# Reading a nanobody interface on an MPN domain-containing protein

A tryptophan on a loop was the landmark of this site on the target, an MPN domain-containing protein. With a nearby tyrosine it formed an aromatic patch, flanked by a helix and several acidic side chains. The binder was a nanobody, which met this surface with all three of its variable loops (CDR1, CDR2 and CDR3) and part of its framework. Nothing was measured in a laboratory: every structure and outcome here was a computed prediction.

Target sequence: MRIRRLAFEAIQAHGAEGYPNEICGIMLGPLGQGERAVTEVRRARNIIVERSRDRYEIDPLDQIRIQREADAAGLDIVGYYHSHPDHPARASVFDTERAWAGYVYVIVSVENGKPVDANAFVAEKDGGPFHPDALEIT

Starting nanobody: QVQLQESGGGLVQAGGSLRLSCTTSGFDFSSANNSWFRQAPGEEREFVGRISLSGSNTRYADSVKGRFTISRDNAKNTFYLQMNSLKTEDTAVYYCAAIDLLRFKHYWGQGTQVTVSS

This is the structural model for those sequences.
């Protein structure tokens, strides 16, 4: 995948700001820029309220709102991101089981309030398995 | 009960055209986007393209860009894949998929075979 530097920095800022809580959001890209090109991101609410360091669930109302905003701006949903507070940027079993084919997933590791790592993944099919996707910051 | 049913597949000569339909029921069509996927024998499932909720925004894999067009008819609860300038490499089972964004659910059809002969 390719991501604009400002969009990637926004993911990092969201992760740091939300520490020690797990955060999530949606990655957007312009039509015709290739399958996995991200130019903007949107924060979403994580509706998992229990203490979780490797689980997230995007609020469905944020999902539909952000899709409508993307349509109006000539963008599409390219994928999703979330943070792992004090855990590696590796997909958990929960992350893998909820993954959808056709989207890219970014996990940012936030250690002691500081973003320290990020990895991208794509699912072979719904529910995985995940494969690493190269994360290119442009 | 959610249903996605693909139709319109079949045998076509290279350079020809087919139009696939995906008829849907059991969810809010206005809150769903559509994606098309394909899978050739022995290959992984490949993204083909997607259409937005409004139907005005589309995205395609590089392998089909300029040849395939996705559309939707909200009055008929139906998604379409128009395939032009077909190549033997386009031979695959084509799957309709939809995301119900209100329920955060991803639904799949059973697939329809497209065979492109030289």
């Amino acid at each position: 995948m390719r991501i604009r530097r400002l969009a990637f920095e926004a993911i990092q800022a969201h992760g740091a700001e939300g520490y020690p809580n797990e955060i999530c959001g949606i990655m957007l890209g312009p039509l015709g820029q290739g399958e996995r090109a991200v130019t903007e991101v949107r924060r979403a609410r994580n509706i998992i309220v229990e203490r979780s360091r490797d689980r997230y669930e995007i609020d469905p109302l944020d999902q539909i709102r952000i899709q409508r905003e993307a349509d109006a701006a000539g963008l599409d949903i390219v994928g999703y991101y979330h943070s792992h507070p004090d855990h590696p940027a590796r997909a958990s079993v929960f992350d893998t089981e909820r993954a959808w084919a056709g989207y890219v997933y970014v996990i940012v590791s936030v250690e002691n309030g500081k973003p320290v790592d990020a990895n991208a993944f794509v699912a072979e099919k719904d529910g995985g398995p995940f494969h690493p996707d190269a994360l290119e910051i442009t | 009960q959610v249903q996605l049913q693909e139709s319109g597949g079949g045998l076509v000569q290279a350079g020809g055209s087919l139009r696939l339909s995906c008829t849907t029921s059991g969810f809010d069509f206005s809150s769903a986007n559509n994606s098309w996927f394909r899978q050739a024998p022995g290959e992984e499932r490949e993204f083909v393209g997607r259409i937005s909720l409004s139907g005005s925004n589309t995205r395609y894999a590089d392998s089909v860009k300029g040849r395939f067009t996705i559309s939707r008819d909200n009055a008929k609860n139906t998604f379409y894949l128009q395939m032009n300038s077909l190549k033997t490499e386009d031979t695959a089972v084509y799957y309709c998929a939809a995301i119900d964004l209100l329920r955060f659910k991803h639904y799949w059809g059973q697939g329809t075979q497209v065979t492109v002969s030289s």

Residues were numbered sequentially along each chain, with no antibody numbering scheme. Each mutant was made from, and compared with, the best design up to that point, called the parent sequence.

## CDR3 and the tryptophan loop

The first mutation, F104Q, replaced a CDR3 phenylalanine that lay against the target's Gln63 and Trp100. The mutant ranked better and became the parent sequence. Gln104 still touched Trp100, but it also met the target's Pro60 and formed a hydrogen bond to the backbone of Ile58. In CDR2, the binder's Asn57 gained contacts with target Gly74 and Leu75. A glutamine amide can pair with a backbone group as a phenyl ring cannot, which probably made it the better fit here.

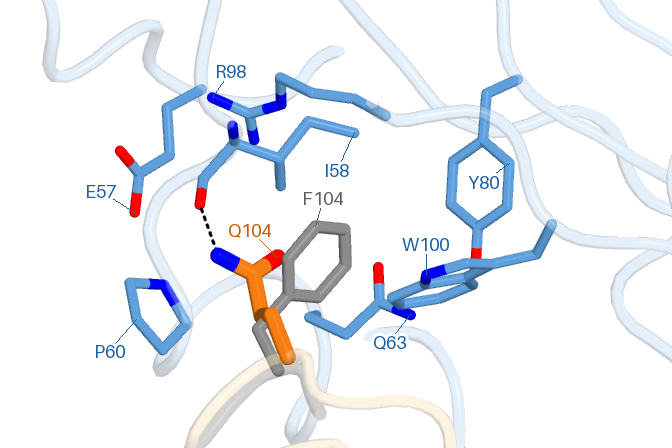
F104Q among target residues including Ile58, Pro60, Gln63 and Trp100, with the old side chain in gray, the new one in orange and the target's residues in blue. The close-ups each come from a single predicted structure, whose polar contacts are dashed; the discussion ignores those that don't recur across predictions.

Next door, K105M changed a lysine that only grazed the target's Trp100. The ranking hardly moved, and the lysine stayed. Methionine made equally little contact, and the small shifts in hydrogen bonding elsewhere brought no net gain. A side chain so peripheral could apparently lose its charge without consequence.

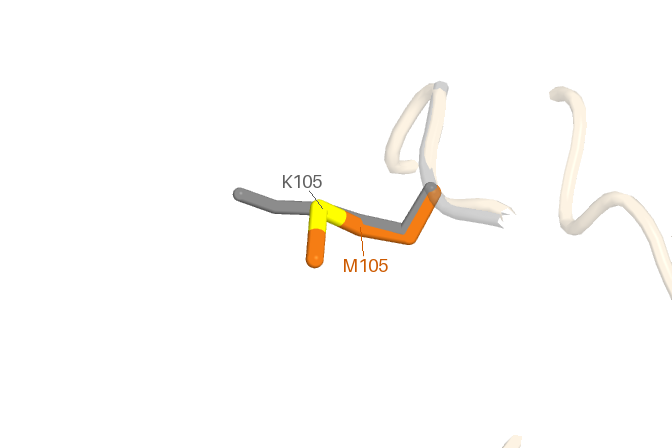
K105M, with no target residue near enough to be drawn.

The binder's His106 rested against the target's Trp100 and Asp126 and was hydrogen-bonded to the aspartate. With H106N, the design ranked about level with the parent sequence, which was retained. Asparagine reproduced both the packing and the hydrogen bond, so its amide seemed an adequate substitute for the histidine ring.

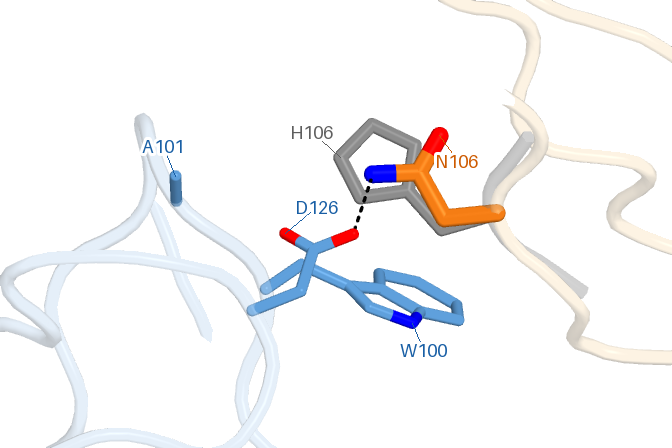
H106N beside the target's Trp100, Ala101 and Asp126.

H106L exchanged the same histidine for a side chain unable to form a hydrogen bond with target Asp126. This mutant also ranked about the same and was set aside. Leucine kept contact with Trp100 and Asp126 while losing the bond, which suggested that the bond contributed little. A polar group gives up its bonds to water on entering an interface, so its net benefit can be small.

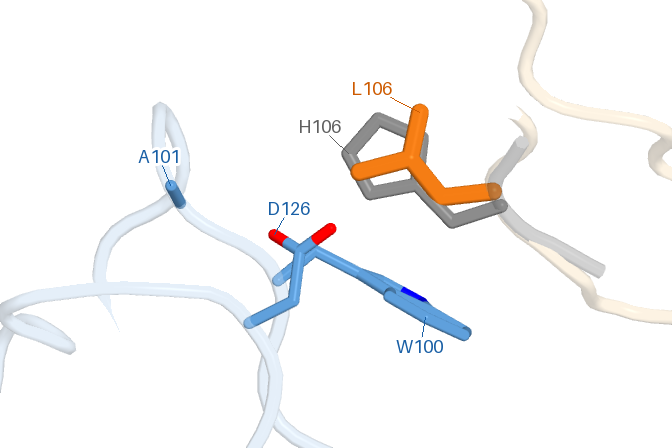
H106L with Trp100, Ala101 and Asp126 of the target.

## CDR3 against the aromatic pair

The binder's Ile99 touched both of the target's aromatic residues in this patch, Trp100 and Tyr103, and I99L replaced it with its isomer. The mutant ranked far better and was carried forward. Leucine had the same partners, while hydrogen bonds appeared from binder Asn33 to target Tyr103 and from binder Gln104 to target Gln63. The contacts at position 99 alone did not explain so large a gain. Leucine branches one carbon farther from the backbone than isoleucine, and that shape may have settled more comfortably against the rings.

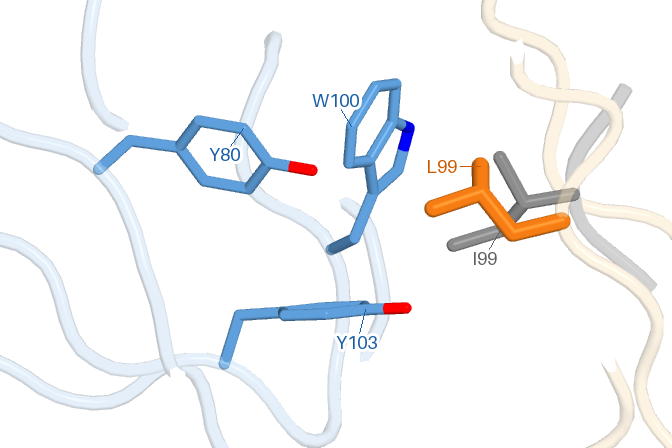
I99L next to the target's Tyr80, Trp100 and Tyr103.

L99D then put an aspartate in place of the leucine lying against target Trp100 and Tyr103. It ranked far worse, so the parent sequence kept Leu99. Aspartate still reached both rings and even formed a hydrogen bond to Tyr103, but the binder's Leu101 lost contact with target Ile64, as did Gln104 with target Trp100. The likely cost was stripping water from a charged group in a largely nonpolar setting, a penalty that the new hydrogen bond could not repay.

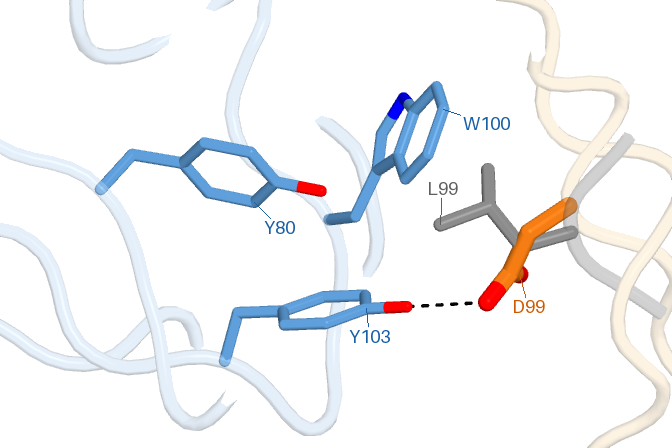
L99D shown with Tyr80, Trp100 and Tyr103 of the target.

## The target helix and its neighboring loops

N33V and T58V were made together. In CDR1, Asn33 had been hydrogen-bonded to the target's Tyr103, while Thr58 in CDR2 only brushed the target's Leu31. The double mutant ranked better, and both mutations entered the parent sequence. Val33 lay against Gln67 of the target helix, whereas Val58 remained marginal. The binder's Arg50 and Arg59 gained hydrogen bonds to the target backbone, and its Ser52 and Lys65 lost bonds to the target. Position 33 was the more directly engaged, but neither mutation was tested alone, so the credit belonged to the pair.

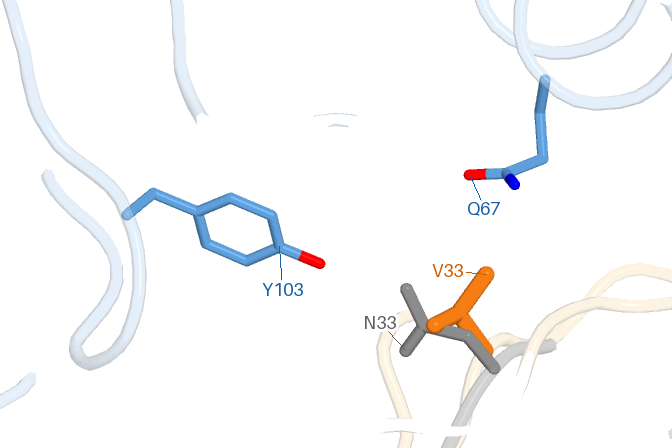
N33V near the target's Gln67 and Tyr103.

V58F placed a large aromatic ring where valine had scarcely reached the target's Leu31. The result ranked worse, and valine was kept. Phenylalanine engaged Leu31 no more closely, and the only other change was a contact between binder Asn57 and target Asp71. The contacts left this loss unexplained, although the bulky ring may have been awkward for the nanobody's own structure.

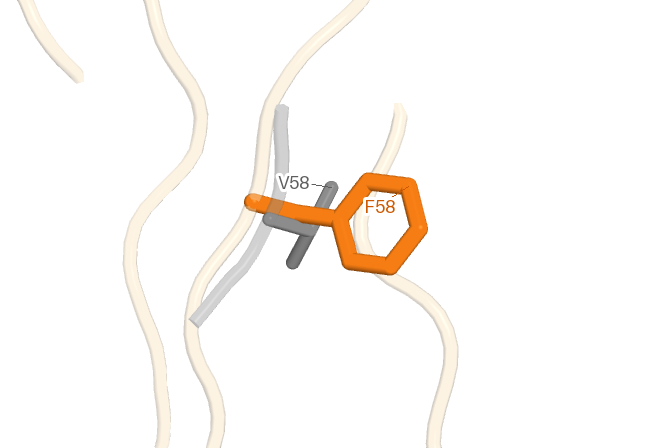
V58F, where no target residue lies close enough to appear.

Another double mutant combined L102R and Q104F in CDR3. Leu102 had leaned on Ile64 of the target helix, while Gln104 had been bonded to the target's Ile58 backbone and had touched Pro60 and Trp100. This combination ranked far worse and was dropped. Arg102 only skimmed Pro60 and Ile64, and Phe104 returned to Gln63 and Trp100 without the backbone bond. The first mutant had already favored glutamine at 104, so that reversal probably contributed. Trading a nonpolar contact for a charge at 102 may have added to the loss, but its share could not be separated.

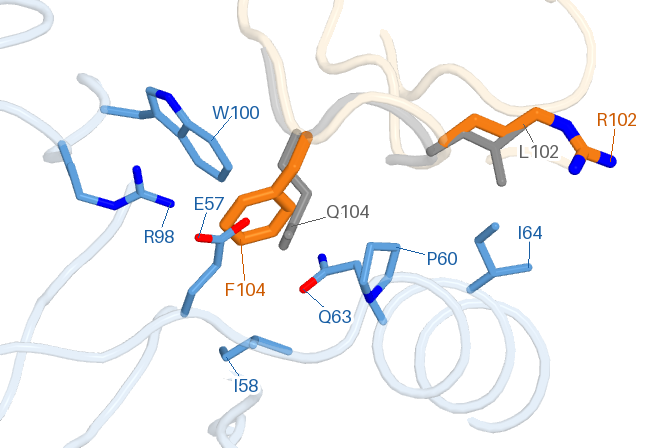
Q104F and L102R among target residues including Ile58, Pro60, Gln63, Ile64 and Trp100.

In CDR2, N57T altered an asparagine that touched the target's Leu31 and Gly74 and was hydrogen-bonded to the backbone of Asp71. The mutant ranked worse, leaving Asn57 in place. Threonine retained only the Leu31 contact. The backbones of binder Leu53 and Ser54 also lost their bonds to Asp71, although binder Ser52 gained a bond to it. Threonine is shorter and branches close to the backbone, so it probably lacked the reach that had held this loop against the helix.

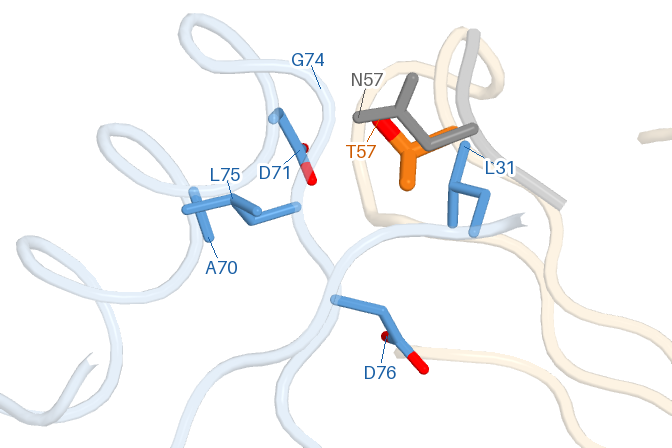
N57T with the target's Leu31, Ala70, Asp71, Gly74, Leu75 and Asp76.

V33T and L102I jointly changed binder residues that faced the target helix, Val33 at Gln67 and Leu102 at Ile64. No real difference in rank followed, and neither was adopted. Threonine, which closely resembles valine in shape, preserved the Gln67 contact, while Ile102 made only glancing contact with target Pro60 and Ile64. Unless opposing effects had cancelled, both positions tolerated a replacement of similar size.

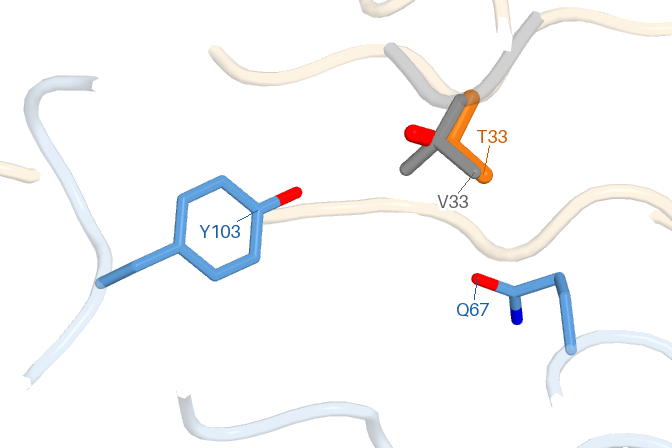
V33T alongside Gln67 and Tyr103 of the target.

The binder's Ser31, in CDR1, had no consistent contact with the target, and S31L gave it a longer, nonpolar side chain. This mutant ranked better and took over as the parent sequence. The new leucine reached the target's Ile64, which the binder's Leu101 and Leu102 also touched. No other contact changed, so the gain most plausibly came from enlarging this hydrophobic cluster.

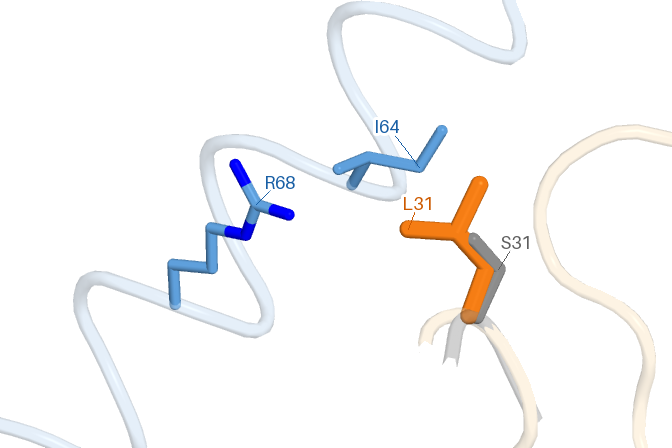
S31L beside the target's Ile64 and Arg68.

## The aspartates flanking the aromatic patch

R59N was paired with L102I. In CDR2, Arg59 had formed a salt bridge with the target's Asp76, lain against target Leu31 and made hydrogen bonds to the backbones of Pro30 and Gly34; the binder's Leu102 had rested on target Ile64. The pair ranked about even with the parent sequence and was not kept. Asn59 touched Asp76 and formed a hydrogen bond to it, Ile102 maintained contact with Ile64, and the binder's Lys65 engaged target Gly32. These new polar contacts may have offset those that were lost.

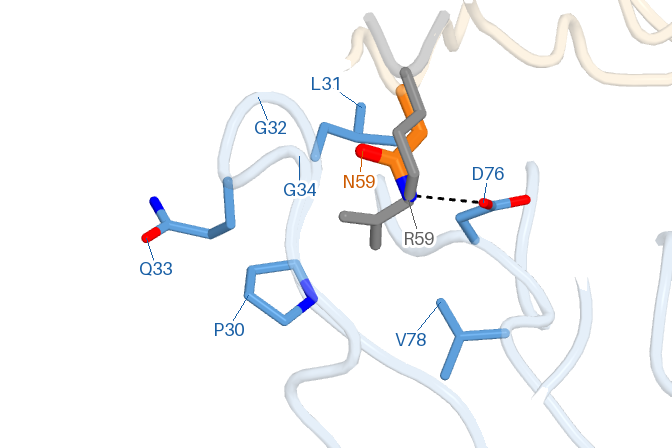
R59N among target residues including Pro30, Leu31, Gly32, Gly34 and Asp76.

R59N was also made alone, removing the arginine that bridged to target Asp76 while leaving binder Leu102 intact. Again the rank was essentially unchanged, and Arg59 stayed. Asn59 was hydrogen-bonded to Asp76 and the target's Gly34 backbone, while the binder's Phe47 and Lys65 picked up contacts with target Glu35 and Gly32, respectively. The salt bridge therefore appeared replaceable by neutral contacts. Comparison with the preceding mutant also suggested that L102I had little effect of its own.

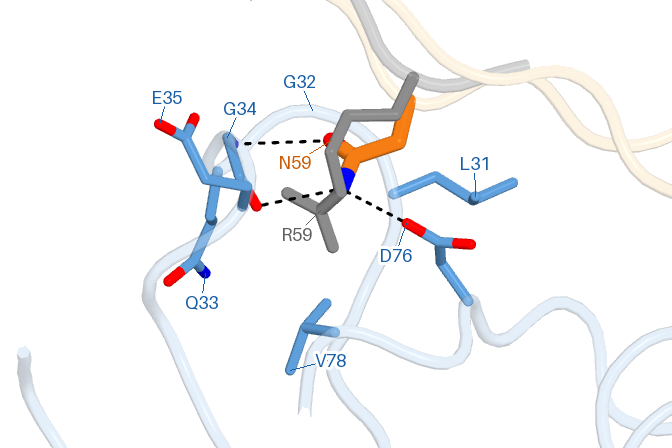
R59N with target residues including Gly32, Gly34, Glu35 and Asp76.

H106R introduced a positive charge where the CDR3 histidine had touched the target's Trp100 and been hydrogen-bonded to Asp126. It ranked neither clearly better nor worse, so the parent sequence stood. Arginine kept the Trp100 contact, formed a salt bridge with Asp126 and bonded to the target's Ala101 backbone, while binder Phe37 lost contact with target Gly102. The cost of dehydrating and immobilizing a long charged side chain may have absorbed any benefit. With histidine, asparagine, leucine and arginine all ranking alike, this position seemed largely indifferent to the chemistry tried.

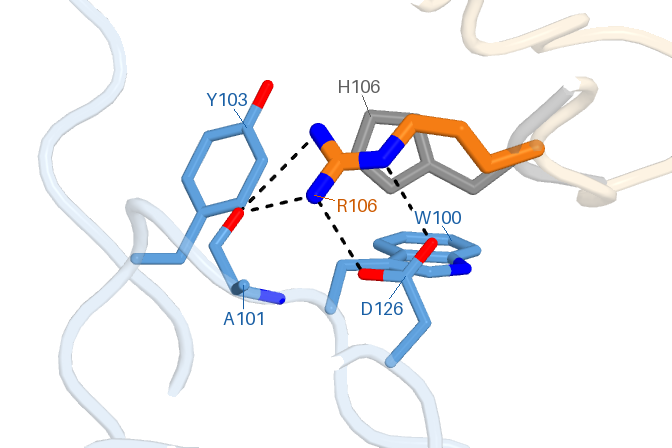
H106R near the target's Trp100, Ala101, Tyr103 and Asp126.

## The interface as a whole

The best design overall was the parent sequence established by S31L. It carried S31L, N33V, T58V, I99L and F104Q, ranked far better than the starting nanobody, and had a confidently predicted interface.

Final nanobody: QVQLQESGGGLVQAGGSLRLSCTTSGFDFSLAVNSWFRQAPGEEREFVGRISLSGSNVRYADSVKGRFTISRDNAKNTFYLQMNSLKTEDTAVYYCAALDLLRQKHYWGQGTQVTVSS

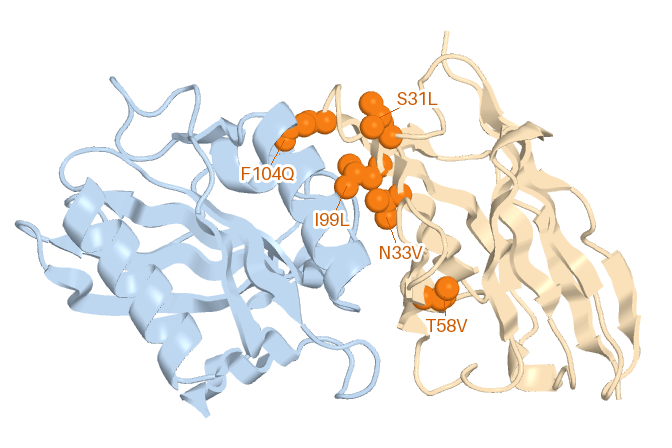
The whole final complex, with the target in pale blue, the binder in pale orange and the side chains that differ from the start as orange spheres.

The predictions favored well-shaped nonpolar side chains on the target's aromatic patch and helix. The strongest preference was for leucine at binder position 99, against target Trp100 and Tyr103. Leucine at binder position 31 joined Leu101 and Leu102 around target Ile64, with isoleucine also tolerated at 102. A small branched residue at binder position 33, valine or threonine, suited target Gln67, although that evidence came only from double mutants.

Around these patches, the predictions favored amides able to reach the target backbone: glutamine at binder position 104 for Ile58, and asparagine at 57 for Asp71. The binder's Arg50 paired with target Asp76, and its framework residues Phe37 and Trp108 met the target around Ala101, but these, like Leu101, were never varied. Binder positions 59, 105 and 106 accepted every replacement tried, and adding or removing a salt bridge among them made little difference. The changes to avoid in the binder were a negative charge at 99, a shorter branched side chain at 57, a bulky ring at 58, and phenylalanine at 104, alone or together with arginine at 102.